Fitting a nanobody to the helices of a DUF1488 protein

A surface that mixes greasy side chains with the ends of helices poses two chemical problems. Its nonpolar groups need a close-fitting cover, while its exposed backbone needs hydrogen-bond partners to replace any water pushed aside. This site, on a DUF1488 family protein from an unclassified Novosphingobium, posed both.

Target sequence: MKVRILGPGEYDRHEEEVRFFATVGRTQTSVTVTAHALFIVSQAMGFSTSDPLVAYAAGGKLLELVVASLIEENVEIQPTYMVTYRDVLRFTGVEPSLPHVPKPWKPL

Starting nanobody: QVQLQESGGGLVQPGGSLRLSCAASGTISGLRGAGWYRQAPGKERELVASIFALGGTIYAESVEGRFTISRDNVKNTLYLQMNSLKPEDTAMYYCRDHITGSWGQGTQVTVSS

A model of the two together, with the target as the first chain:
């Protein structure tokens, strides 16, 4: 199943989430990804950031794979999906990052 | 603990091929999710290719179609097949285990005419 993410996403400061649209073939669905999930995406991609929009932009290819995994859990595509940090950890196998994780990628 | 050792780097002419290996050793089986990264002089380390624990692969746009990441779970070894090499691929190449966050020491790839 091939998922394509559309657009730059919208950050919701109150919920600490990025909202975006994705397509699967001719079907469009709405997706929300938490800031914590995006942090784990950055860890899995080998980048370190505390900015959810930076992680969203840099981690788009991984995010497409995670969303595809969620869609494949059901027979029918749902109108909305939520990507949590647990979804990203399960998909990638990355060790959970604690709140005080140093920035291992900078400086090298 | 997981210890990672890269090998297979070297000097190659443009258009040539190399196969990098990353062997994992230690008390815990590693490289279930893992990736190859590279760093050229004066540049930041960048992702080349990843393979994830539940499946799926990602390639940097600059290497897609030329490089192939693969894994041998029996040997606990990660591979990067590098075809159609270009001078721009010249860098120190590192493997990383996603589960432990461990890095190898690197292997140099130099593509020069």
């Amino acid at each position: 199943m091939k998922v394509r993410i559309l657009g730059p996403g919208e950050y919701d400061r109150h919920e600490e989430e990025v909202r975006f649209f994705a397509t699967v073939g001719r079907t469009q669905t709405s997706v929300t990804v938490t800031a914590h999930a995006l942090f784990i995406v950055s860890q899995a991609m080998g980048f370190s950031t505390s900015d959810p929009l930076v992680a969203y932009a840099a981690g788009g290819k991984l995010l497409e794979l995670v969303v595809a995994s969620l869609i494949e859990e059901n027979v029918e595509i749902q109108p909305t999906y939520m990507v949590t940090y647990r979804d990203v950890l399960r998909f990638t196998g990355v060790e959970p990052s604690l709140p005080h994780v140093p920035k291992p990628w900078k400086p090298l | 603990q997981v210890q990672l050792q890269e090998s297979g780097g070297g000097l190659v002419q443009p258009g040539g091929s190399l196969r990098l290996s990353c062997a994992a050793s230690g008390t815990i089986s590693g490289l279930r999710g893992a990736g190859w990264y590279r760093q050229a002089p004066g540049k930041e380390r960048e992702l080349v290719a990843s393979i994830f624990a539940l499946g799926g692969t990602i390639y940097a746009e600059s290497v897609e179609g030329r490089f192939t990441i693969s894994r041998d779970n029996v040997k606990n070894t990660l591979y990067l097949q590098m075809n159609s090499l270009k001078p721009e691929d010249t860098a120190m190449y590192y493997c990383r285990d996603h589960i432990t966050g461990s890095w190898g020491q690197g292997t140099q790839v130099t593509v020069s005419s």

All structures and changes in binding described here were computed, not measured. Numbering runs sequentially along each chain and follows no antibody scheme.

In the starting model, the nanobody's CDR2 loop lay against target residues K61, L62, L65 and R90 to T92. Its CDR3 reached target Q43, and its framework residue Y37 rested on target M45 and G46. Every mutation below was made in the nanobody.

Variant 1. F52W enlarged a CDR2 phenylalanine that sat against target L62, L65, F91 and T92. It was predicted to be harmful relative to the starting design. The nanobody could no longer be placed reliably, so no new contacts could be read, but the larger ring may have fitted this nonpolar patch poorly.

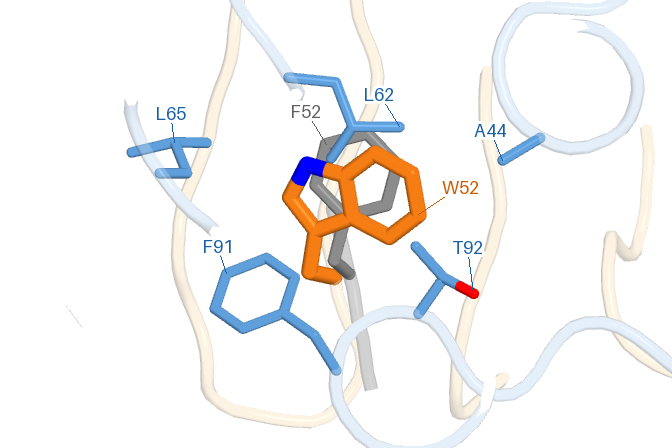
F52W overlaid on the earlier pose, with the old side chain in gray, the new one in orange and target residues, including L62, L65 and F91, in blue. Only one of the repeated predictions is pictured each time, with dashes for its possible hydrogen bonds; the discussion ignores those that don't recur across predictions.

Variant 2. In CDR3, R96F replaced an arginine that hydrogen-bonded to the backbone of target Q43. The mutation was predicted to be harmful, and the binding geometry became uncertain. A phenylalanine side chain cannot donate that bond, which may explain the loss.

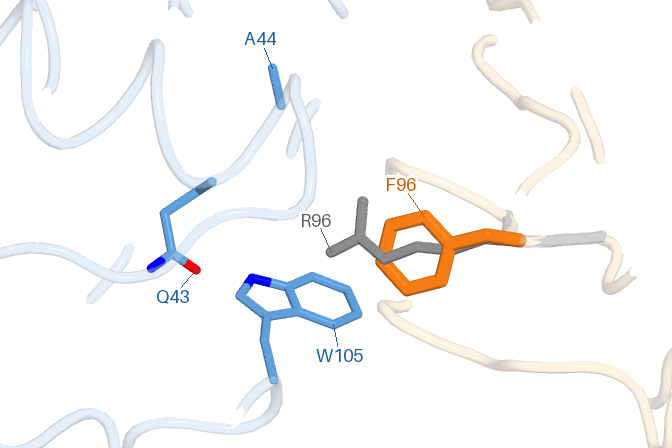
R96F overlaid on the earlier pose, beside target Q43, A44 and W105.

Variant 3. G56R put a long, charged side chain on a CDR2 glycine that only grazed target L65. The predicted effect was harmful, with no dependable model of the complex. The loop may have needed glycine's small size or backbone freedom.

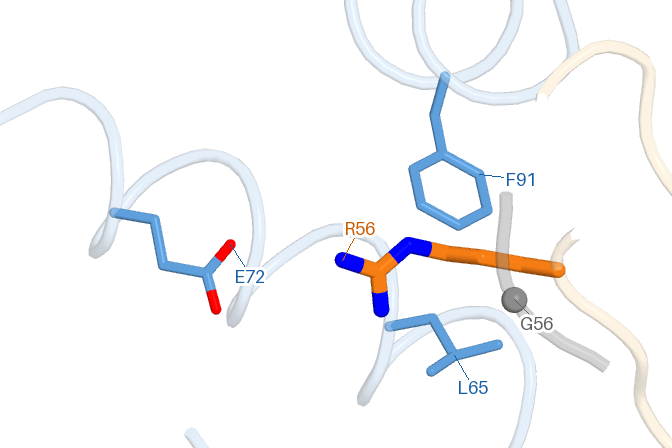
G56R with target L65, E72 and F91.

Variant 4. F52I/I99V changed both the ring lying on target L62, L65, F91 and T92 and a CDR3 isoleucine that brushed target G93 and E95. Together they were predicted to be harmful. No clear binding arrangement emerged, and this variant alone could not separate the two effects.

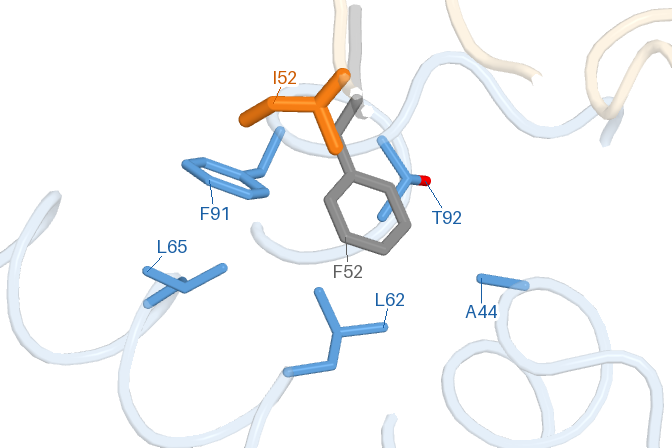
F52I overlaid on the earlier pose, among target L62, L65, F91 and T92.

Variant 5. F52W/G56Y placed large aromatic groups at two CDR2 positions, one packed into the target's nonpolar patch and the other just reaching its L65. This pair was predicted to be harmful, leaving the starting nanobody as the best design so far. Its placement was unresolved, and tyrosine evidently did not rescue the tryptophan.

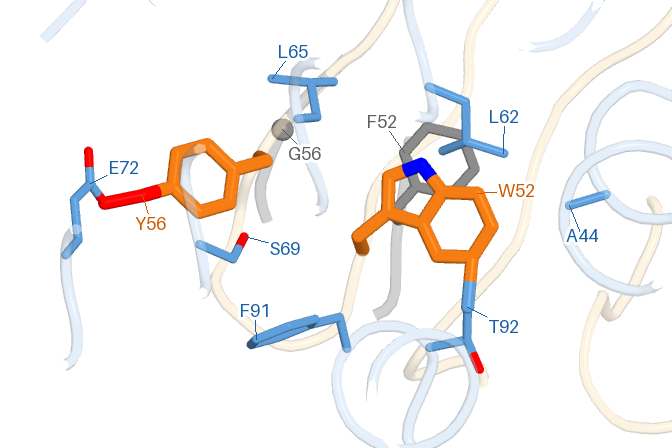
F52W/G56Y with target L62, L65, S69, E72 and F91.

Variant 6. G33S/A53Q altered a CDR1 glycine that skimmed target T92 and a CDR2 alanine whose backbone bonded to that residue's backbone. The pair was predicted to be very helpful, and both mutations were carried forward. S33 hydrogen-bonded to the backbone of target T92. Q53 bonded to the backbone of target R90, made a backbone-to-backbone bond with F91 and lay against T92 and G93, while nanobody Y37 lost its packing on target G46. Supplying polar partners to this helix end probably helped, though neither mutation could be credited alone.

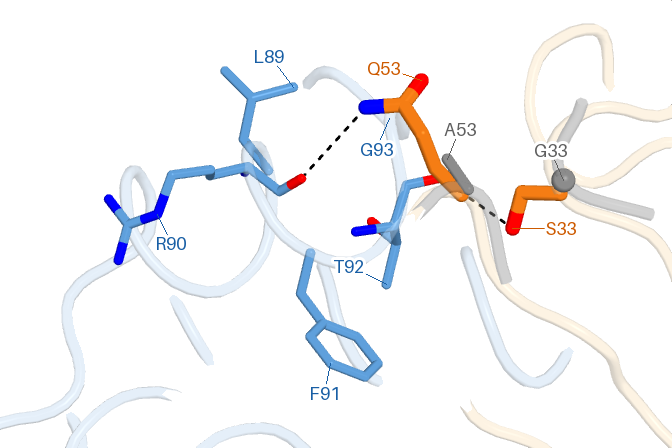
G33S/A53Q beside target L89 through G93.

Variant 7. F52H put a smaller, polar ring in place of the phenyl group touching target L62, L65, F91 and T92. Against the new best design so far, it was predicted to be very harmful. There was no trustworthy pose to inspect, but aromatic character alone seemed insufficient for this largely greasy surface.

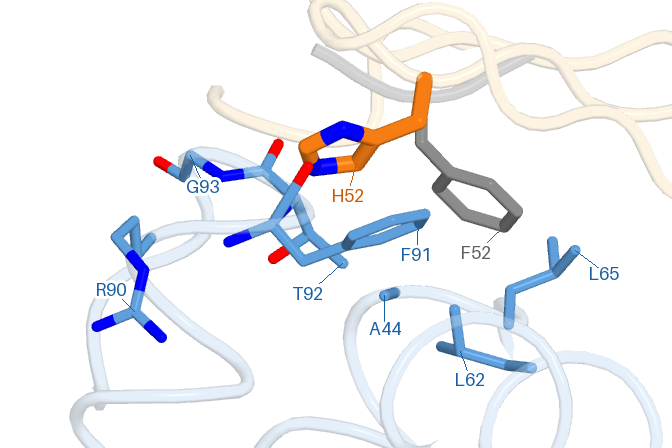
F52H overlaid on the earlier pose, near target L62, L65, F91 and T92.

Variant 8. R96S shortened the CDR3 residue that bonded to the backbone of target Q43. This was predicted to be harmful. Serine found no lasting contact, probably for lack of reach. Nanobody Y37 also lost a hydrogen bond to the backbone of target M45, and nanobody Q53 traded its bonds to target R90 and F91 for a backbone bond with T92.

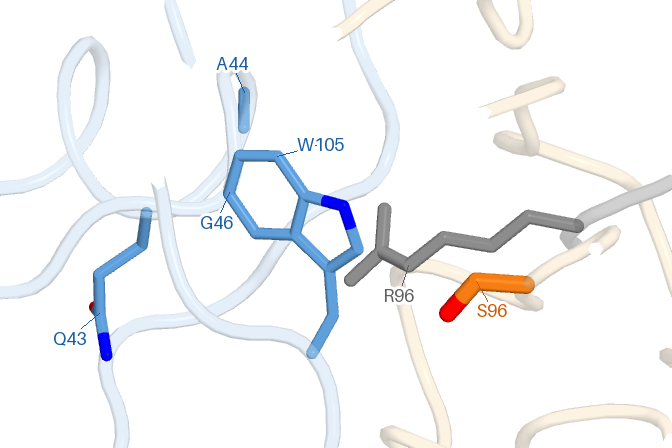
R96S with target Q43, A44, G46 and W105.

Variant 9. L54M exchanged a CDR2 leucine that leaned on target R90 and F91 and shared a backbone hydrogen bond with F91. Predicted to be helpful, it joined the best design so far. Methionine made the same contacts, so these did not explain the gain. Its flexible, unbranched chain may simply have settled more comfortably.

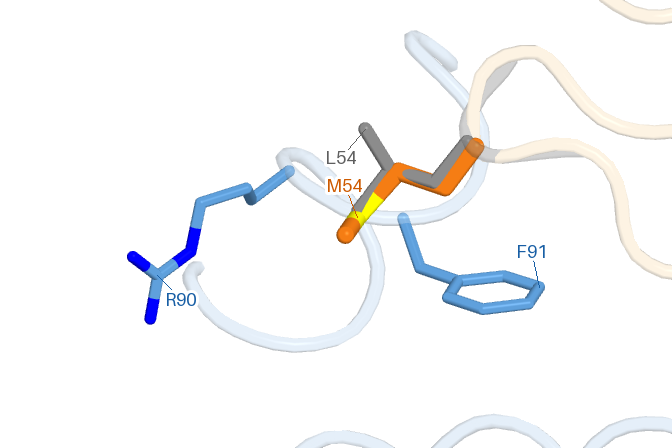
L54M beside target R90 and F91.

Variant 10. Q53K/M54Y changed neighbouring CDR2 residues. The glutamine had bonded to the backbone of target R90 and touched T92 and G93, while the methionine had covered target R90 and F91. The combination was predicted to be very harmful and gave no reliable complex. A positive charge near target R90 or a bulky, rigid ring could have been responsible.

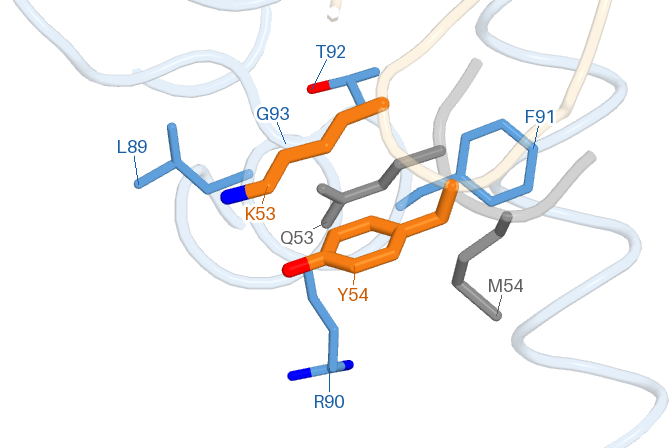
Q53K/M54Y alongside target L89 through G93.

Variant 11. M54E introduced a negative charge where methionine lay against target R90 and F91. Despite the nearby arginine, the predicted effect was very harmful. Glutamate still touched F91 but lost the backbone bond and the packing on R90. Nanobody I58 shifted from target L62 to M45, and nanobody R96 gained contact with target G46. The target's arginine apparently served better as a packing surface than as a charge partner.

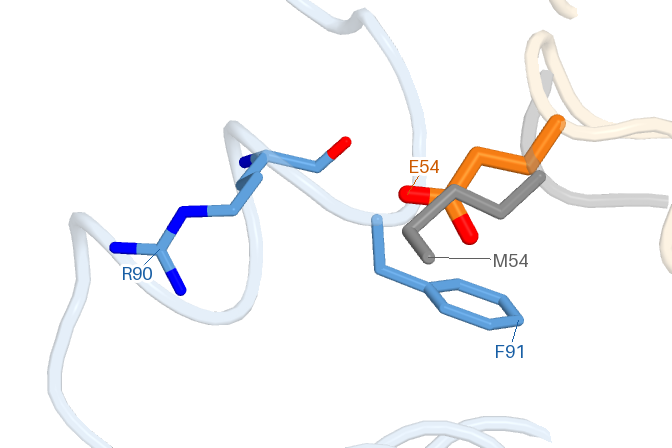
M54E beside target R90 and F91.

Variant 12. I99Q put an amide in place of the CDR3 isoleucine, which now rested on target G93. It was predicted to be harmful. Glutamine lay against target E95 and bonded to its backbone, and nanobody I58 picked up target M45, but nanobody Q53 lost its bond to target R90. The new contacts may not have repaid those given up.

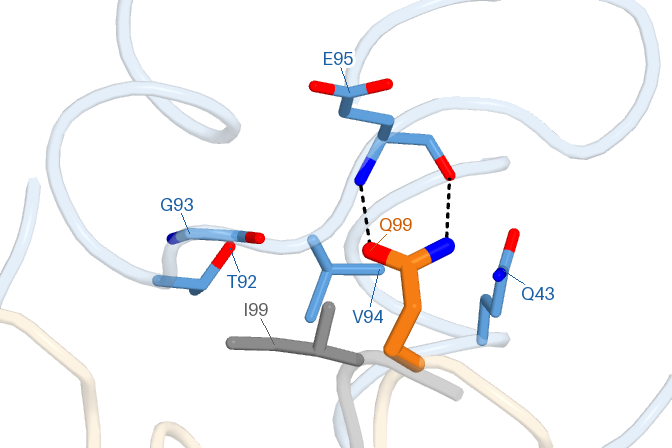
I99Q with target Q43 and T92 through E95.

Variant 13. H98A trimmed a CDR3 histidine that touched target A44 and hydrogen-bonded to its backbone. The mutation was predicted to be helpful and was kept. Alanine retained the packing without the bond, while nanobody R96 gained contact with target G46. A smaller residue perhaps let the loop seat better, outweighing the lost hydrogen bond.

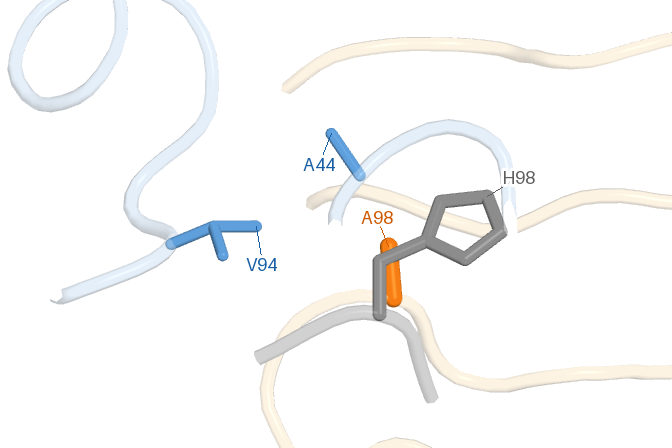
H98A with target A44 and V94.

Variant 14. I99V removed one carbon from the isoleucine, by now in contact with target G93 and V94. It was predicted to be harmless but no improvement, so isoleucine stayed. Valine made only glancing contact with target T92, G93 and V94, suggesting that close packing here contributed little.

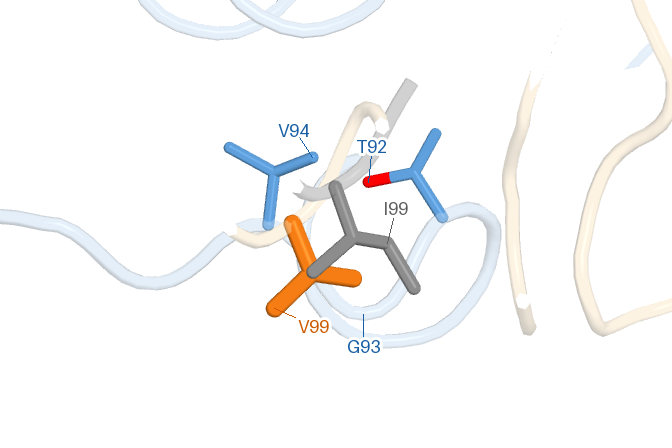
I99V near target T92, G93 and V94.

Variant 15. F52I, on its own, replaced the ring covering target L62, L65, F91 and T92 with a branched aliphatic chain. This was predicted to be very harmful, and the nanobody's position became uncertain. Hydrophobicity without phenylalanine's broad, flat shape seemed inadequate. With I99V neutral alone, F52I was the likelier cause of the loss in variant 4, although the backgrounds differed.

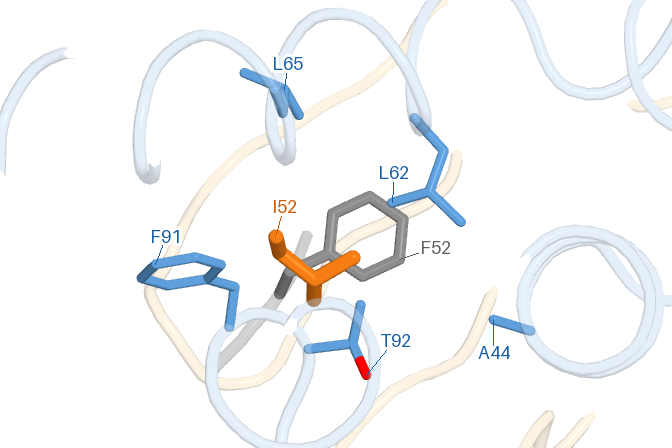
F52I among target L62, L65, F91 and T92.

Variant 16. Y59T shrank a CDR2 tyrosine whose backbone hydrogen-bonded to target K61. The swap was predicted to be harmless, without a gain, and was not kept. Threonine preserved the bond, presumably because a backbone contact did not require the ring. Nanobody I58 also gained contact with target M45.

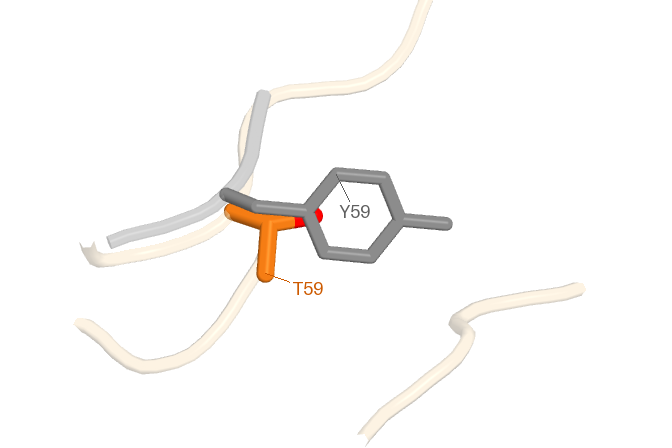
Y59T, with no target residue close enough to be drawn.

The best design overall was variant 13, carrying G33S/A53Q/L54M/H98A. Its predicted binding was far better than that of the starting nanobody, and its interface was modelled with confidence.

Final nanobody: QVQLQESGGGLVQPGGSLRLSCAASGTISGLRSAGWYRQAPGKERELVASIFQMGGTIYAESVEGRFTISRDNVKNTLYLQMNSLKPEDTAMYYCRDAITGSWGQGTQVTVSS

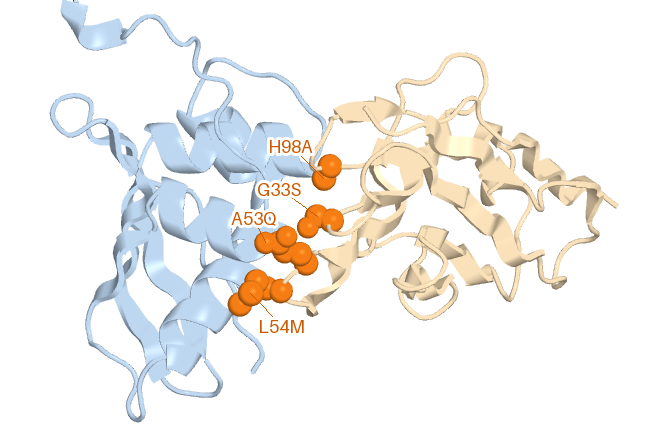
The final complex, with the target in pale blue, the nanobody in pale orange and the side chains that differ from the start as orange spheres.

For this target, the predictions favored a nonpolar core bordered by hydrogen bonds to the backbone at two helix ends. Nanobody F52 covered target L62, L65, F91 and T92, with nanobody I58 alongside on target K61, L62 and L65. At position 54, a flexible, nonpolar methionine best suited target R90 and F91. The neutral polar pair S33 and Q53, tested only together, bonded to the backbone of target T92 and R90. At the other helix end, the nanobody's long R96 reached the backbone of target Q43 and A44, its Y37 bonded to that of M45, and a small alanine was preferred at position 98.

The predictions argued against larger, polar or aliphatic replacements for nanobody F52, against giving up R96, and against a bulky residue at 56, glutamate at 54 or the Q53K/M54Y pair. They left more freedom at position 59, which bonded through its backbone, and at 99, where either isoleucine or valine served but glutamine was disfavored.